# Side-chain swaps in an antibody Fv against a winged helix-turn-helix regulator

The target, a bacterial winged helix-turn-helix transcriptional regulator (possibly a single domain): MRAAAFRALSDPIRLSILDQLNRGRRCVCDLQEVLDVAPNLLSYHLRILREAGLVVSFRRGRWVDYQIADGAAEAVRAALPSPLIEVVS

The starting Fv: VH: QVQLVQSGAEVKKPGASVKVSCKAFGYNFLTSNIHWVRQAPGQGLEWVGWILPFWDFARYAQKFQGRVTMTRDTSISTAYMELSRLRSDDTAVYYCARQDNDNSGVFDSWGQGTMVTVSS VL: DIQMTQSPSSVSASVGDRVTIACQASQYIDFYLNWYQQRPGKAPQLLIYAADTLESGVPSRFSGSGSGTDFTLTINSLQPEDFATYYCQQNKNIPRTFGGGTKLEIK

Structure prediction before any mutation:
Amino acid sequence: MRAAAFRALSDPIRLSILDQLNRGRRCVCDLQEVLDVAPNLLSYHLRILREAGLVVSFRRGRWVDYQIADGAAEAVRAALPSPLIEVVS
Amino acid sequence: QVQLVQSGAEVKKPGASVKVSCKAFGYNFLTSNIHWVRQAPGQGLEWVGWILPFWDFARYAQKFQGRVTMTRDTSISTAYMELSRLRSDDTAVYYCARQDNDNSGVFDSWGQGTMVTVSS
Amino acid sequence: DIQMTQSPSSVSASVGDRVTIACQASQYIDFYLNWYQQRPGKAPQLLIYAADTLESGVPSRFSGSGSGTDFTLTINSLQPEDFATYYCQQNKNIPRTFGGGTKLEIK
Repeated sequence: MRAAAFRALSDPIRLSILDQLNRGRRCVCDLQEVLDVAPNLLSYHLRILREAGLVVSFRRGRWVDYQIADGAAEAVRAALPSPLIEVVS
Repeated sequence: QVQLVQSGAEVKKPGASVKVSCKAFGYNFLTSNIHWVRQAPGQGLEWVGWILPFWDFARYAQKFQGRVTMTRDTSISTAYMELSRLRSDDTAVYYCARQDNDNSGVFDSWGQGTMVTVSS
Repeated sequence: DIQMTQSPSSVSASVGDRVTIACQASQYIDFYLNWYQQRPGKAPQLLIYAADTLESGVPSRFSGSGSGTDFTLTINSLQPEDFATYYCQQNKNIPRTFGGGTKLEIK
């Protein structure tokens, strides 16, 4: 389970998508332009991120937007092995 | 097609614990978050917490911190909510609800509810 | 936490009437606002999401409007099946929070 979770992140395009979405909600059209990827390839990677619970899609009319899911960053950090996490008291 | 089926009603004494189950049908259990919402008799809806089954990660409303645990068993597509140190004001119907990440994160499917009654 | 204030708490109305229910968020929530209908003894059901978008199968007499902090659910030409309790819910932040509900009763 943990390894499969990190496989969802293990792709340069998916990491680039998350970098863009860290700046806030983005439409699919904006992601296509910035990342310069084909529409079907972008859809494929967005689906992987969405199925991993890392992003949420929003439909409003003909527009589709994406944003980072609440708790996604915390969930990823919590999945890291304990020795890799520095505790500051 | 999407269906959430919850465990049956429970009657508990103050200080006890209750564990409510929510079995998912009609979709890939890992792909959607499960929220827990309760409703005291004659009252409104109150969010208890959520679990991300894919990451086995849960967060709770501040009011329930330290008393609630949300878990899941992916082999049987089931989410659980356990509430400990029960009080009479925990008497409520407890619902599980699916968050649809493909459609604005709405709660598009709800379980039938589980009545938990806490009385001495 | 984002508090949701819903008004009125109850409405008495007749079949055929037009009813308006208000919902106000304590912080800016853009369009991240859903409306649910709950019949007695049943789980809530989604009516409207993204402030103004009807869920599939919801009759067109229901409509939603608003953005930012002020939102409205409108029911045109009430039908007998519309007598239920209605809840708004903000969908921007965790914890998800609900309005106090509006009970719509037959007059």

Structures and outcomes were computed, not measured, with each effect reflecting how a modelled interface was rated. Heavy- and light-chain residues carry H: and L:, target residues have no prefix, and numbering is sequential along each chain.

In the starting complex, H:Trp55 of CDR-H2 sat among the target's nonpolar Ala5, Leu9, Leu54, Ala75, Val76 and Ala79, flanked by H:Phe54 and H:Phe57. CDR-H3 paired its backbone with the target strand at Ser57. The light chain reached Arg25, Phe58, Gln67 and Asp70.

## Trial 1: H:p.Asp102Thr

With H:p.Asp102Thr in CDR-H3, the design ranked about level with the start, which remained the current lead. Threonine gave up the salt bridge to Arg50 but still lay against that residue and kept the backbone hydrogen bond to Ser57. The charge apparently added little.

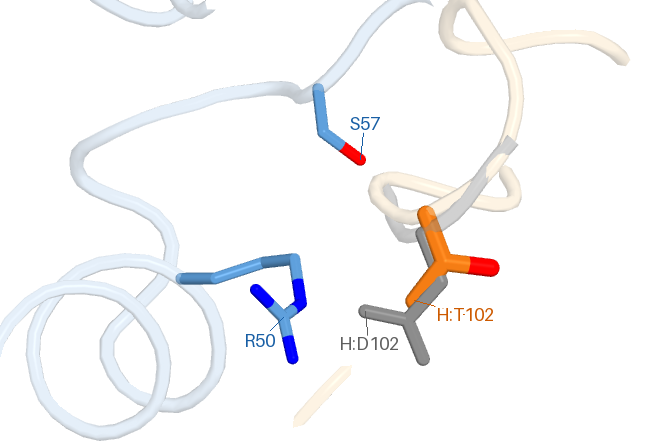
H:p.Asp102Thr, with the old side chain gray, the new one orange, and target Arg50 and Ser57 blue. Here and below, any dashes link polar atoms that lie close in one sampled model; the text counts only contacts that most of the models share.

## Trial 2: L:p.Ile94Tyr

The CDR-L3 swap L:p.Ile94Tyr was predicted to impair binding. Tyrosine rested on Asp70 as isoleucine had, while the framework residue H:Thr74 lost contact with Met1. The larger ring may have shifted how the Fv sat.

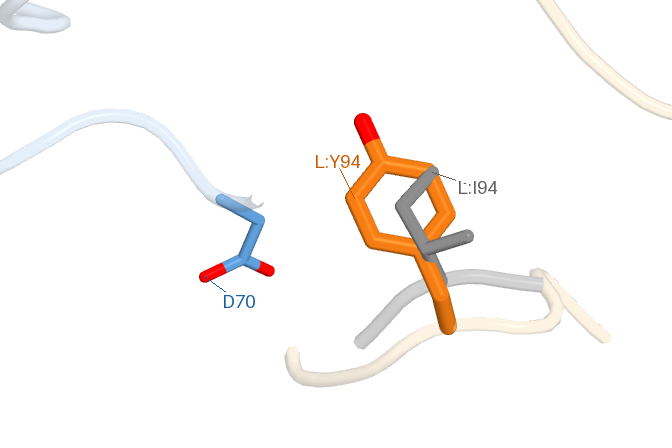
L:p.Ile94Tyr beside target Asp70.

## Trial 3: L:p.Tyr32Phe

Predicted affinity hardly moved with L:p.Tyr32Phe in CDR-L1, and tyrosine stayed. Removing the hydroxyl cost the hydrogen bonds to Arg25 and Gln67, but the ring still met Phe58. Those bonds may barely have repaid the cost of displacing water.

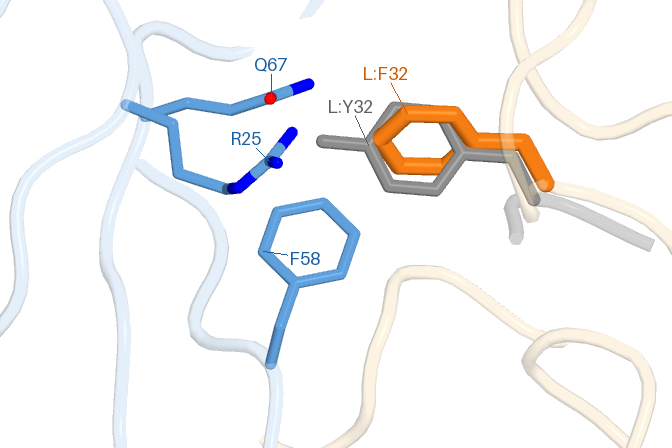
L:p.Tyr32Phe with target Arg25, Phe58 and Gln67.

## Trial 4: H:p.Asn103Leu

The design carrying H:p.Asn103Leu in CDR-H3 ranked lower. Either residue only grazed Ser57, but elsewhere H:Trp50 left Gly71 and L:Tyr32 lost its hydrogen bond to Gln67. That suggested an indirect effect, perhaps through loop shape.

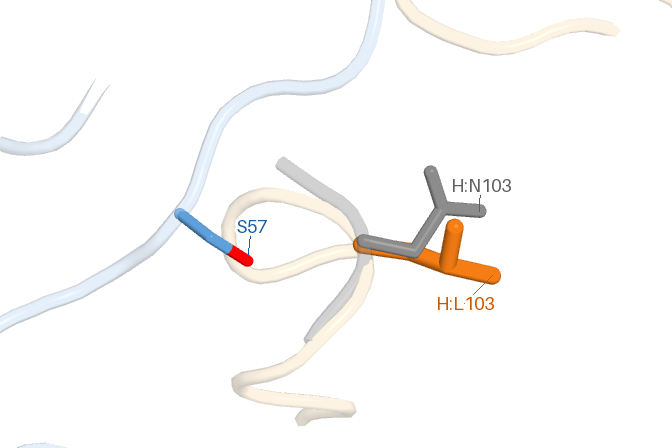
H:p.Asn103Leu near target Ser57.

## Trial 5: H:p.Asn101Leu

Predicted affinity increased with H:p.Asn101Leu in CDR-H3, and this design became the current lead. Leucine kept asparagine's contact with Val56 and its backbone bonds to Ser57, and also reached Gly53. Next door, H:Asp102 gained a hydrogen bond to Ser57. With the main chain doing the polar work, a nonpolar side chain probably suited the surface around Val56 better than an amide.

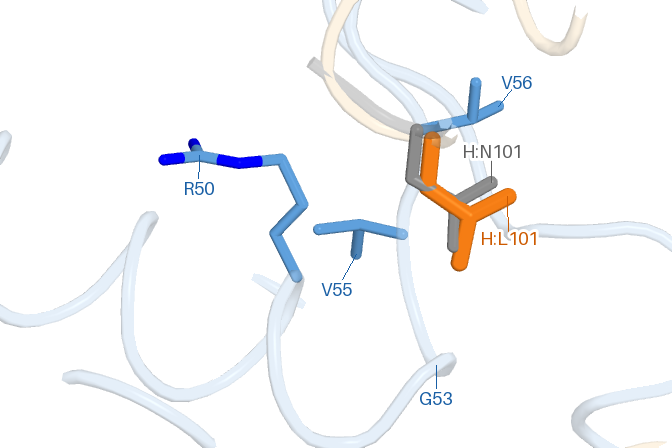
H:p.Asn101Leu among target Arg50, Gly53, Val55 and Val56.

## Trial 6: L:p.Ile94Ser

L:p.Ile94Ser ranked lower than the current lead. Serine replaced isoleucine's packing against Asp70 with side-chain and backbone hydrogen bonds to it. Taken with the tyrosine result, this suggested that a medium-sized aliphatic group fitted best, even beside an acidic residue.

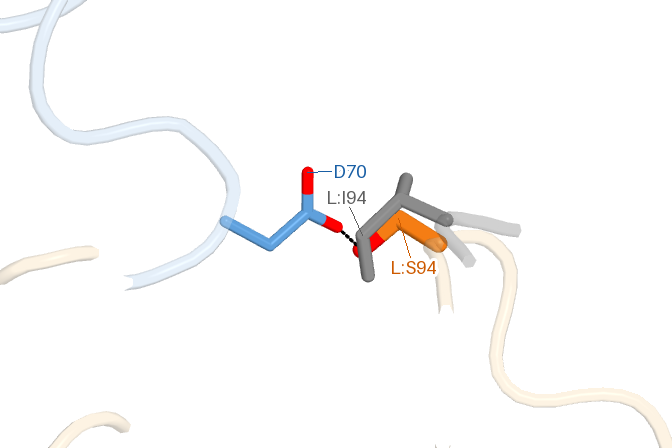
L:p.Ile94Ser beside target Asp70.

## Trial 7: H:p.Asn33Tyr

In CDR-H1, H:p.Asn33Tyr decreased predicted affinity. Asparagine had made no persistent contact, whereas tyrosine hydrogen-bonded to the Asp70 backbone. H:Ser104 gained Val56 and L:Tyr32 took over packing against Arg25 from L:Phe31, but H:Leu101 lost Gly53 and H:Asp102 lost a bond to Ser57. Accommodating the ring seemed to disturb CDR-H3.

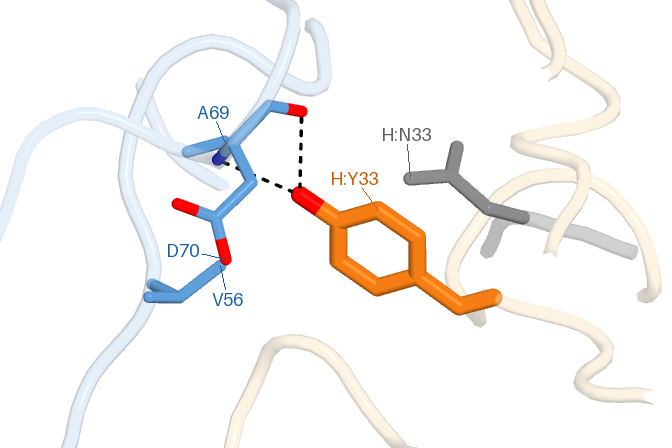
H:p.Asn33Tyr with target Val56, Ala69 and Asp70.

## Trial 8: H:p.Ser104Ala

H:p.Ser104Ala in CDR-H3 was predicted to impair binding. Alanine kept the Ser57 backbone pairing and the Phe58 contact and added Val56, while H:Asn103 engaged target Arg59 and L:Tyr32 leaned on Arg25. However, H:Trp50, H:Phe57 and H:Leu101 parted from Gly71, Ala78 and Gly53, respectively. Those losses may have outweighed the gains.

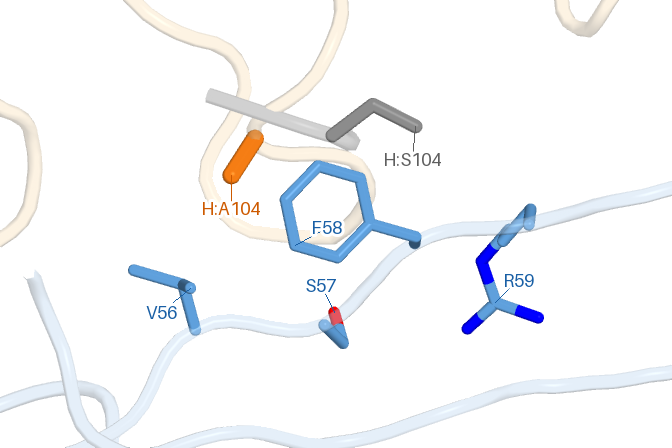
H:p.Ser104Ala along target Val56, Ser57, Phe58 and Arg59.

## Trial 9: L:p.Lys92Gly

Predicted affinity decreased with L:p.Lys92Gly in CDR-L3. Lysine had only brushed Asp70 and glycine made no lasting contact, so the contacts explained little. Glycine may have loosened the loop.

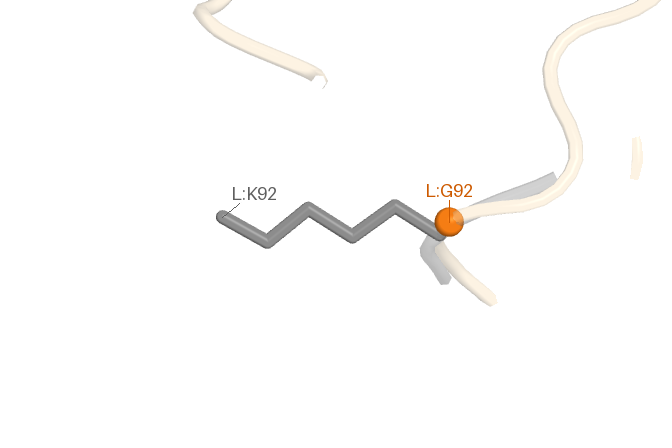
L:p.Lys92Gly, with no target residue close enough to draw.

## Trial 10: H:p.Asn103Phe

H:p.Asn103Phe ranked far lower than the current lead. Asparagine had sat at the edge of Ser57, but with phenylalanine the complex could not be placed reliably, leaving no contacts to interpret.

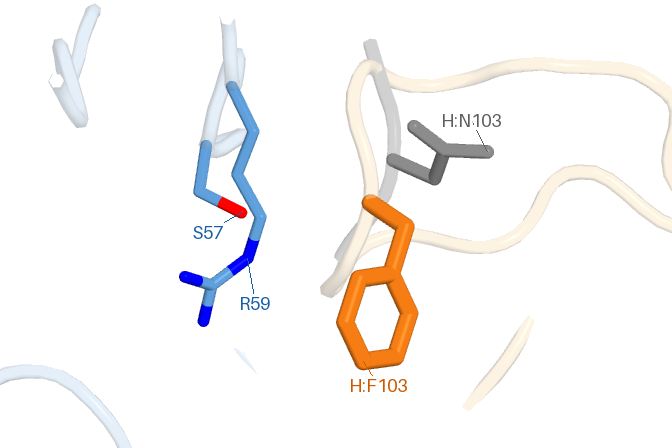
H:p.Asn103Phe with target Ser57 and Arg59.

## Trial 11: H:p.Asp102Ser

H:p.Asp102Ser left predicted affinity essentially unchanged and was not kept. Serine lost the packing and salt bridge with Arg50 and the side-chain bond to Ser57, retaining only the backbone bond to Ser57. As with threonine, the main chain seemed sufficient.

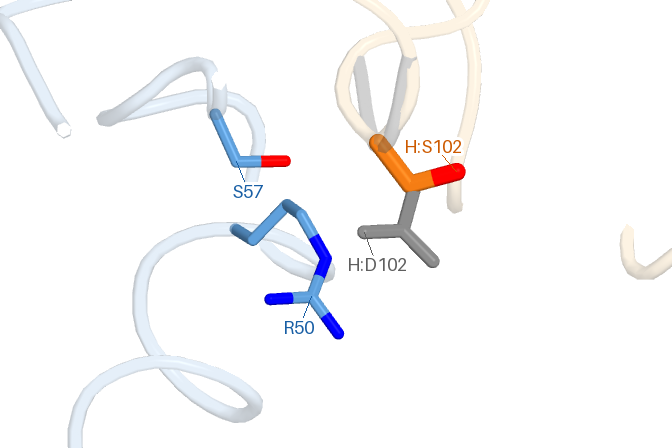
H:p.Asp102Ser beside target Arg50 and Ser57.

## Trial 12: H:p.Leu52Ile

The CDR-H2 swap H:p.Leu52Ile was predicted to improve binding and joined H:Leu101 in the current lead. Leucine had merely skimmed Gly71 and Ala75, whereas isoleucine settled against Gly71. Branching nearer the backbone may have suited the close approach that a glycine allows. H:Asp102 also gained a salt bridge to target Arg59.

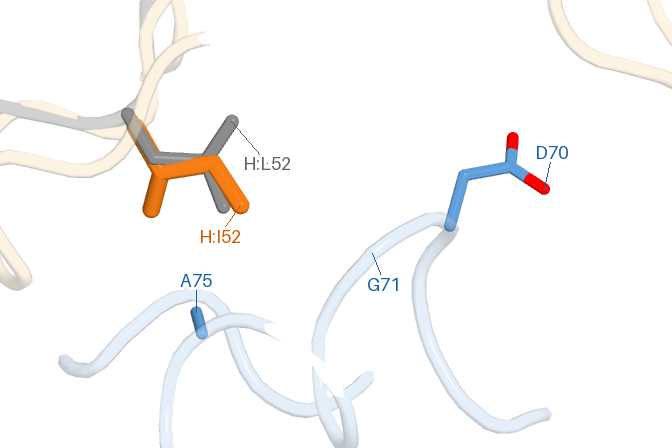
H:p.Leu52Ile with target Asp70, Gly71 and Ala75.

## Trial 13: H:p.Asn33Tyr

Made alongside H:Ile52, H:p.Asn33Tyr ranked lower. Where asparagine had no stable partner, tyrosine now lay against Gly53 and bonded to its backbone, and L:Phe31 reached Arg60. These gains did not explain the outcome, but tyrosine had now been disfavored in two different arrangements.

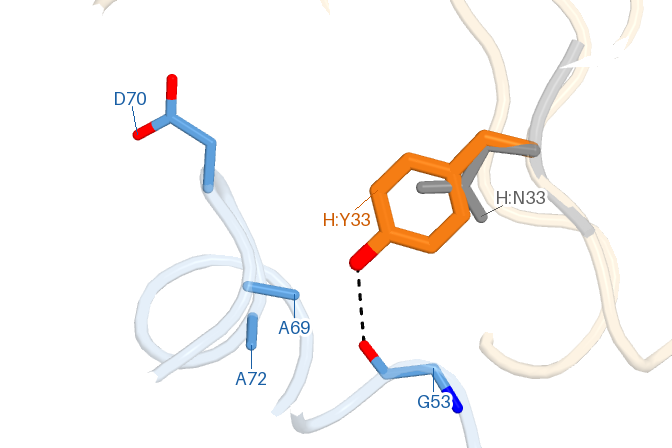
H:p.Asn33Tyr among target Gly53, Ala69, Asp70 and Ala72.

## Trial 14: H:p.Asp102Ser

H:p.Asp102Ser ranked about even with the current lead, which kept its aspartate. Serine held the Arg50 packing and the backbone bond to Ser57 but lost the side-chain bond and the salt bridges to Arg50 and Arg59. Even the newer salt bridge thus looked dispensable.

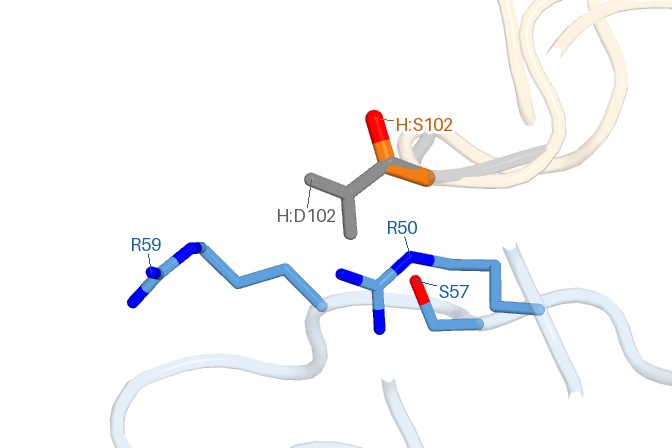
H:p.Asp102Ser with target Arg50, Ser57 and Arg59.

## Trial 15: L:p.Asn91His

In CDR-L3, L:p.Asn91His was predicted to impair binding. Unlike asparagine, histidine reached Phe58, while H:Phe54 gained Ala4 and H:Leu101 engaged Arg50. Yet H:Trp50 and H:Ile52 both left Gly71, and H:Leu101 left Gly53. The new contacts probably came at the expense of more useful packing.

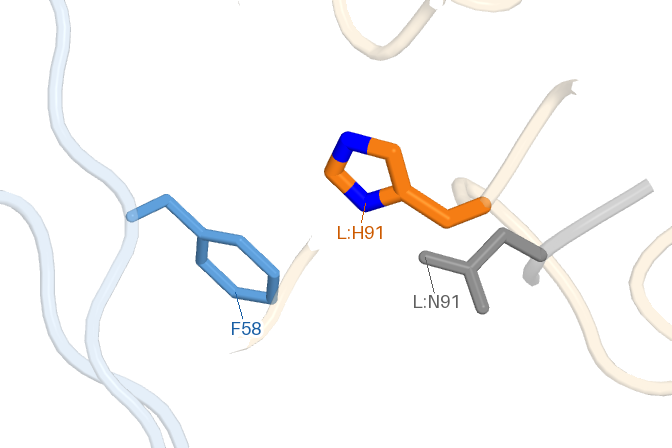
L:p.Asn91His beside target Phe58.

## Trial 16: L:p.Asn91Ser

Predicted affinity decreased sharply with L:p.Asn91Ser. Neither residue consistently touched the target. Although L:Phe31 gained Arg60, H:Trp55 lost Phe6, and H:Asp102 lost a Ser57 hydrogen bond and its salt bridge to Arg59. Since both larger and smaller replacements ranked lower, asparagine may have supported the neighboring loops.

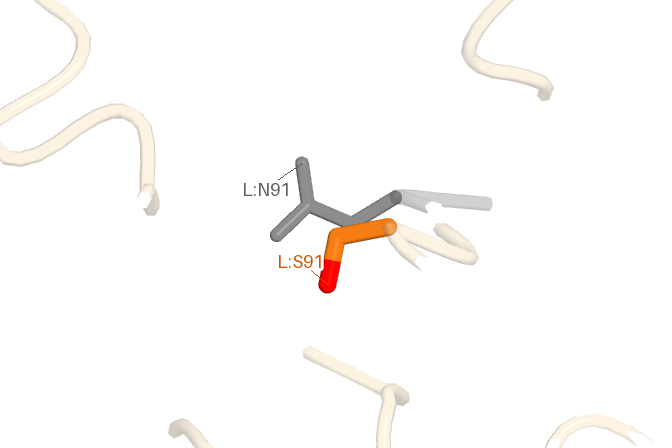
L:p.Asn91Ser, with no target residue near enough to show.

## Trial 17: H:p.Asn103Phe

With H:Ile52 present, H:p.Asn103Phe ranked far lower. Phenylalanine, like asparagine, scarcely met Ser57. H:Leu101 and H:Ser104 gained hydrogen bonds to Ser57 and Arg59, respectively, and L:Phe31 reached Arg60, while L:Tyr32 lost its packing against Gln67. These shifts did not account for so large a drop; the loop may simply have tolerated nonpolar bulk poorly here.

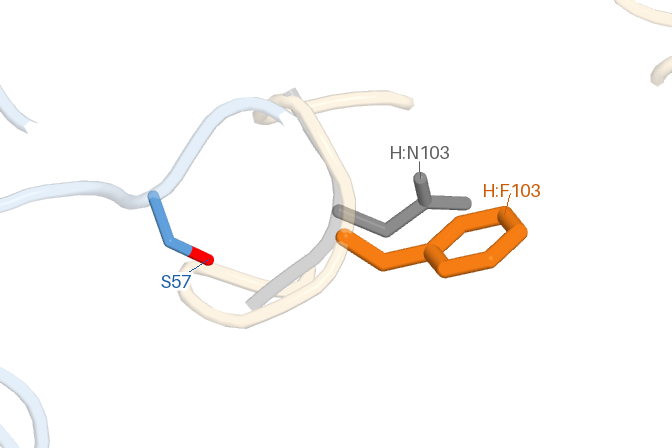
H:p.Asn103Phe near target Ser57.

## The final design: H:p.Leu52Ile and H:p.Asn101Leu

The best design carried these two swaps, ranked far higher than the start, and had a confidently predicted interface.

Its sequence: VH: QVQLVQSGAEVKKPGASVKVSCKAFGYNFLTSNIHWVRQAPGQGLEWVGWIIPFWDFARYAQKFQGRVTMTRDTSISTAYMELSRLRSDDTAVYYCARQDLDNSGVFDSWGQGTMVTVSS VL: DIQMTQSPSSVSASVGDRVTIACQASQYIDFYLNWYQQRPGKAPQLLIYAADTLESGVPSRFSGSGSGTDFTLTINSLQPEDFATYYCQQNKNIPRTFGGGTKLEIK

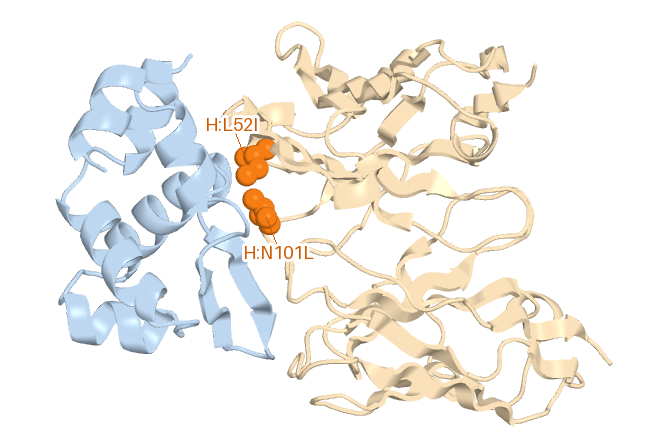
The final complex, with the target pale blue, the binder pale orange, and H:Ile52 and H:Leu101 as orange spheres.

## What this target wanted from a binder

The modelled interface rested on H:Phe54, H:Trp55 and H:Phe57 against the nonpolar helical patch, with salt bridges from H:Arg59 to Glu74 and L:Arg96 to Asp70, although none of these was varied. Backbone pairing from H:Leu101 and H:Ser104 held the strand at Ser57.

The predictions favored well-fitted aliphatic side chains: H:Leu101 against Gly53 and Val56, H:Ile52 against Gly71, and L:Ile94 against Asp70. They were largely indifferent to the charge of H:Asp102, where serine or threonine served, and to the hydroxyl on the L:Tyr32 ring.

They also favored keeping H:Ser104, along with H:Asn33, H:Asn103, L:Asn91 and L:Lys92, which had little or no direct contact. Most disfavored were phenylalanine in place of H:Asn103 and serine in place of L:Asn91. Swaps that gained contacts while giving up packing at Gly53 or Gly71 consistently ranked lower too.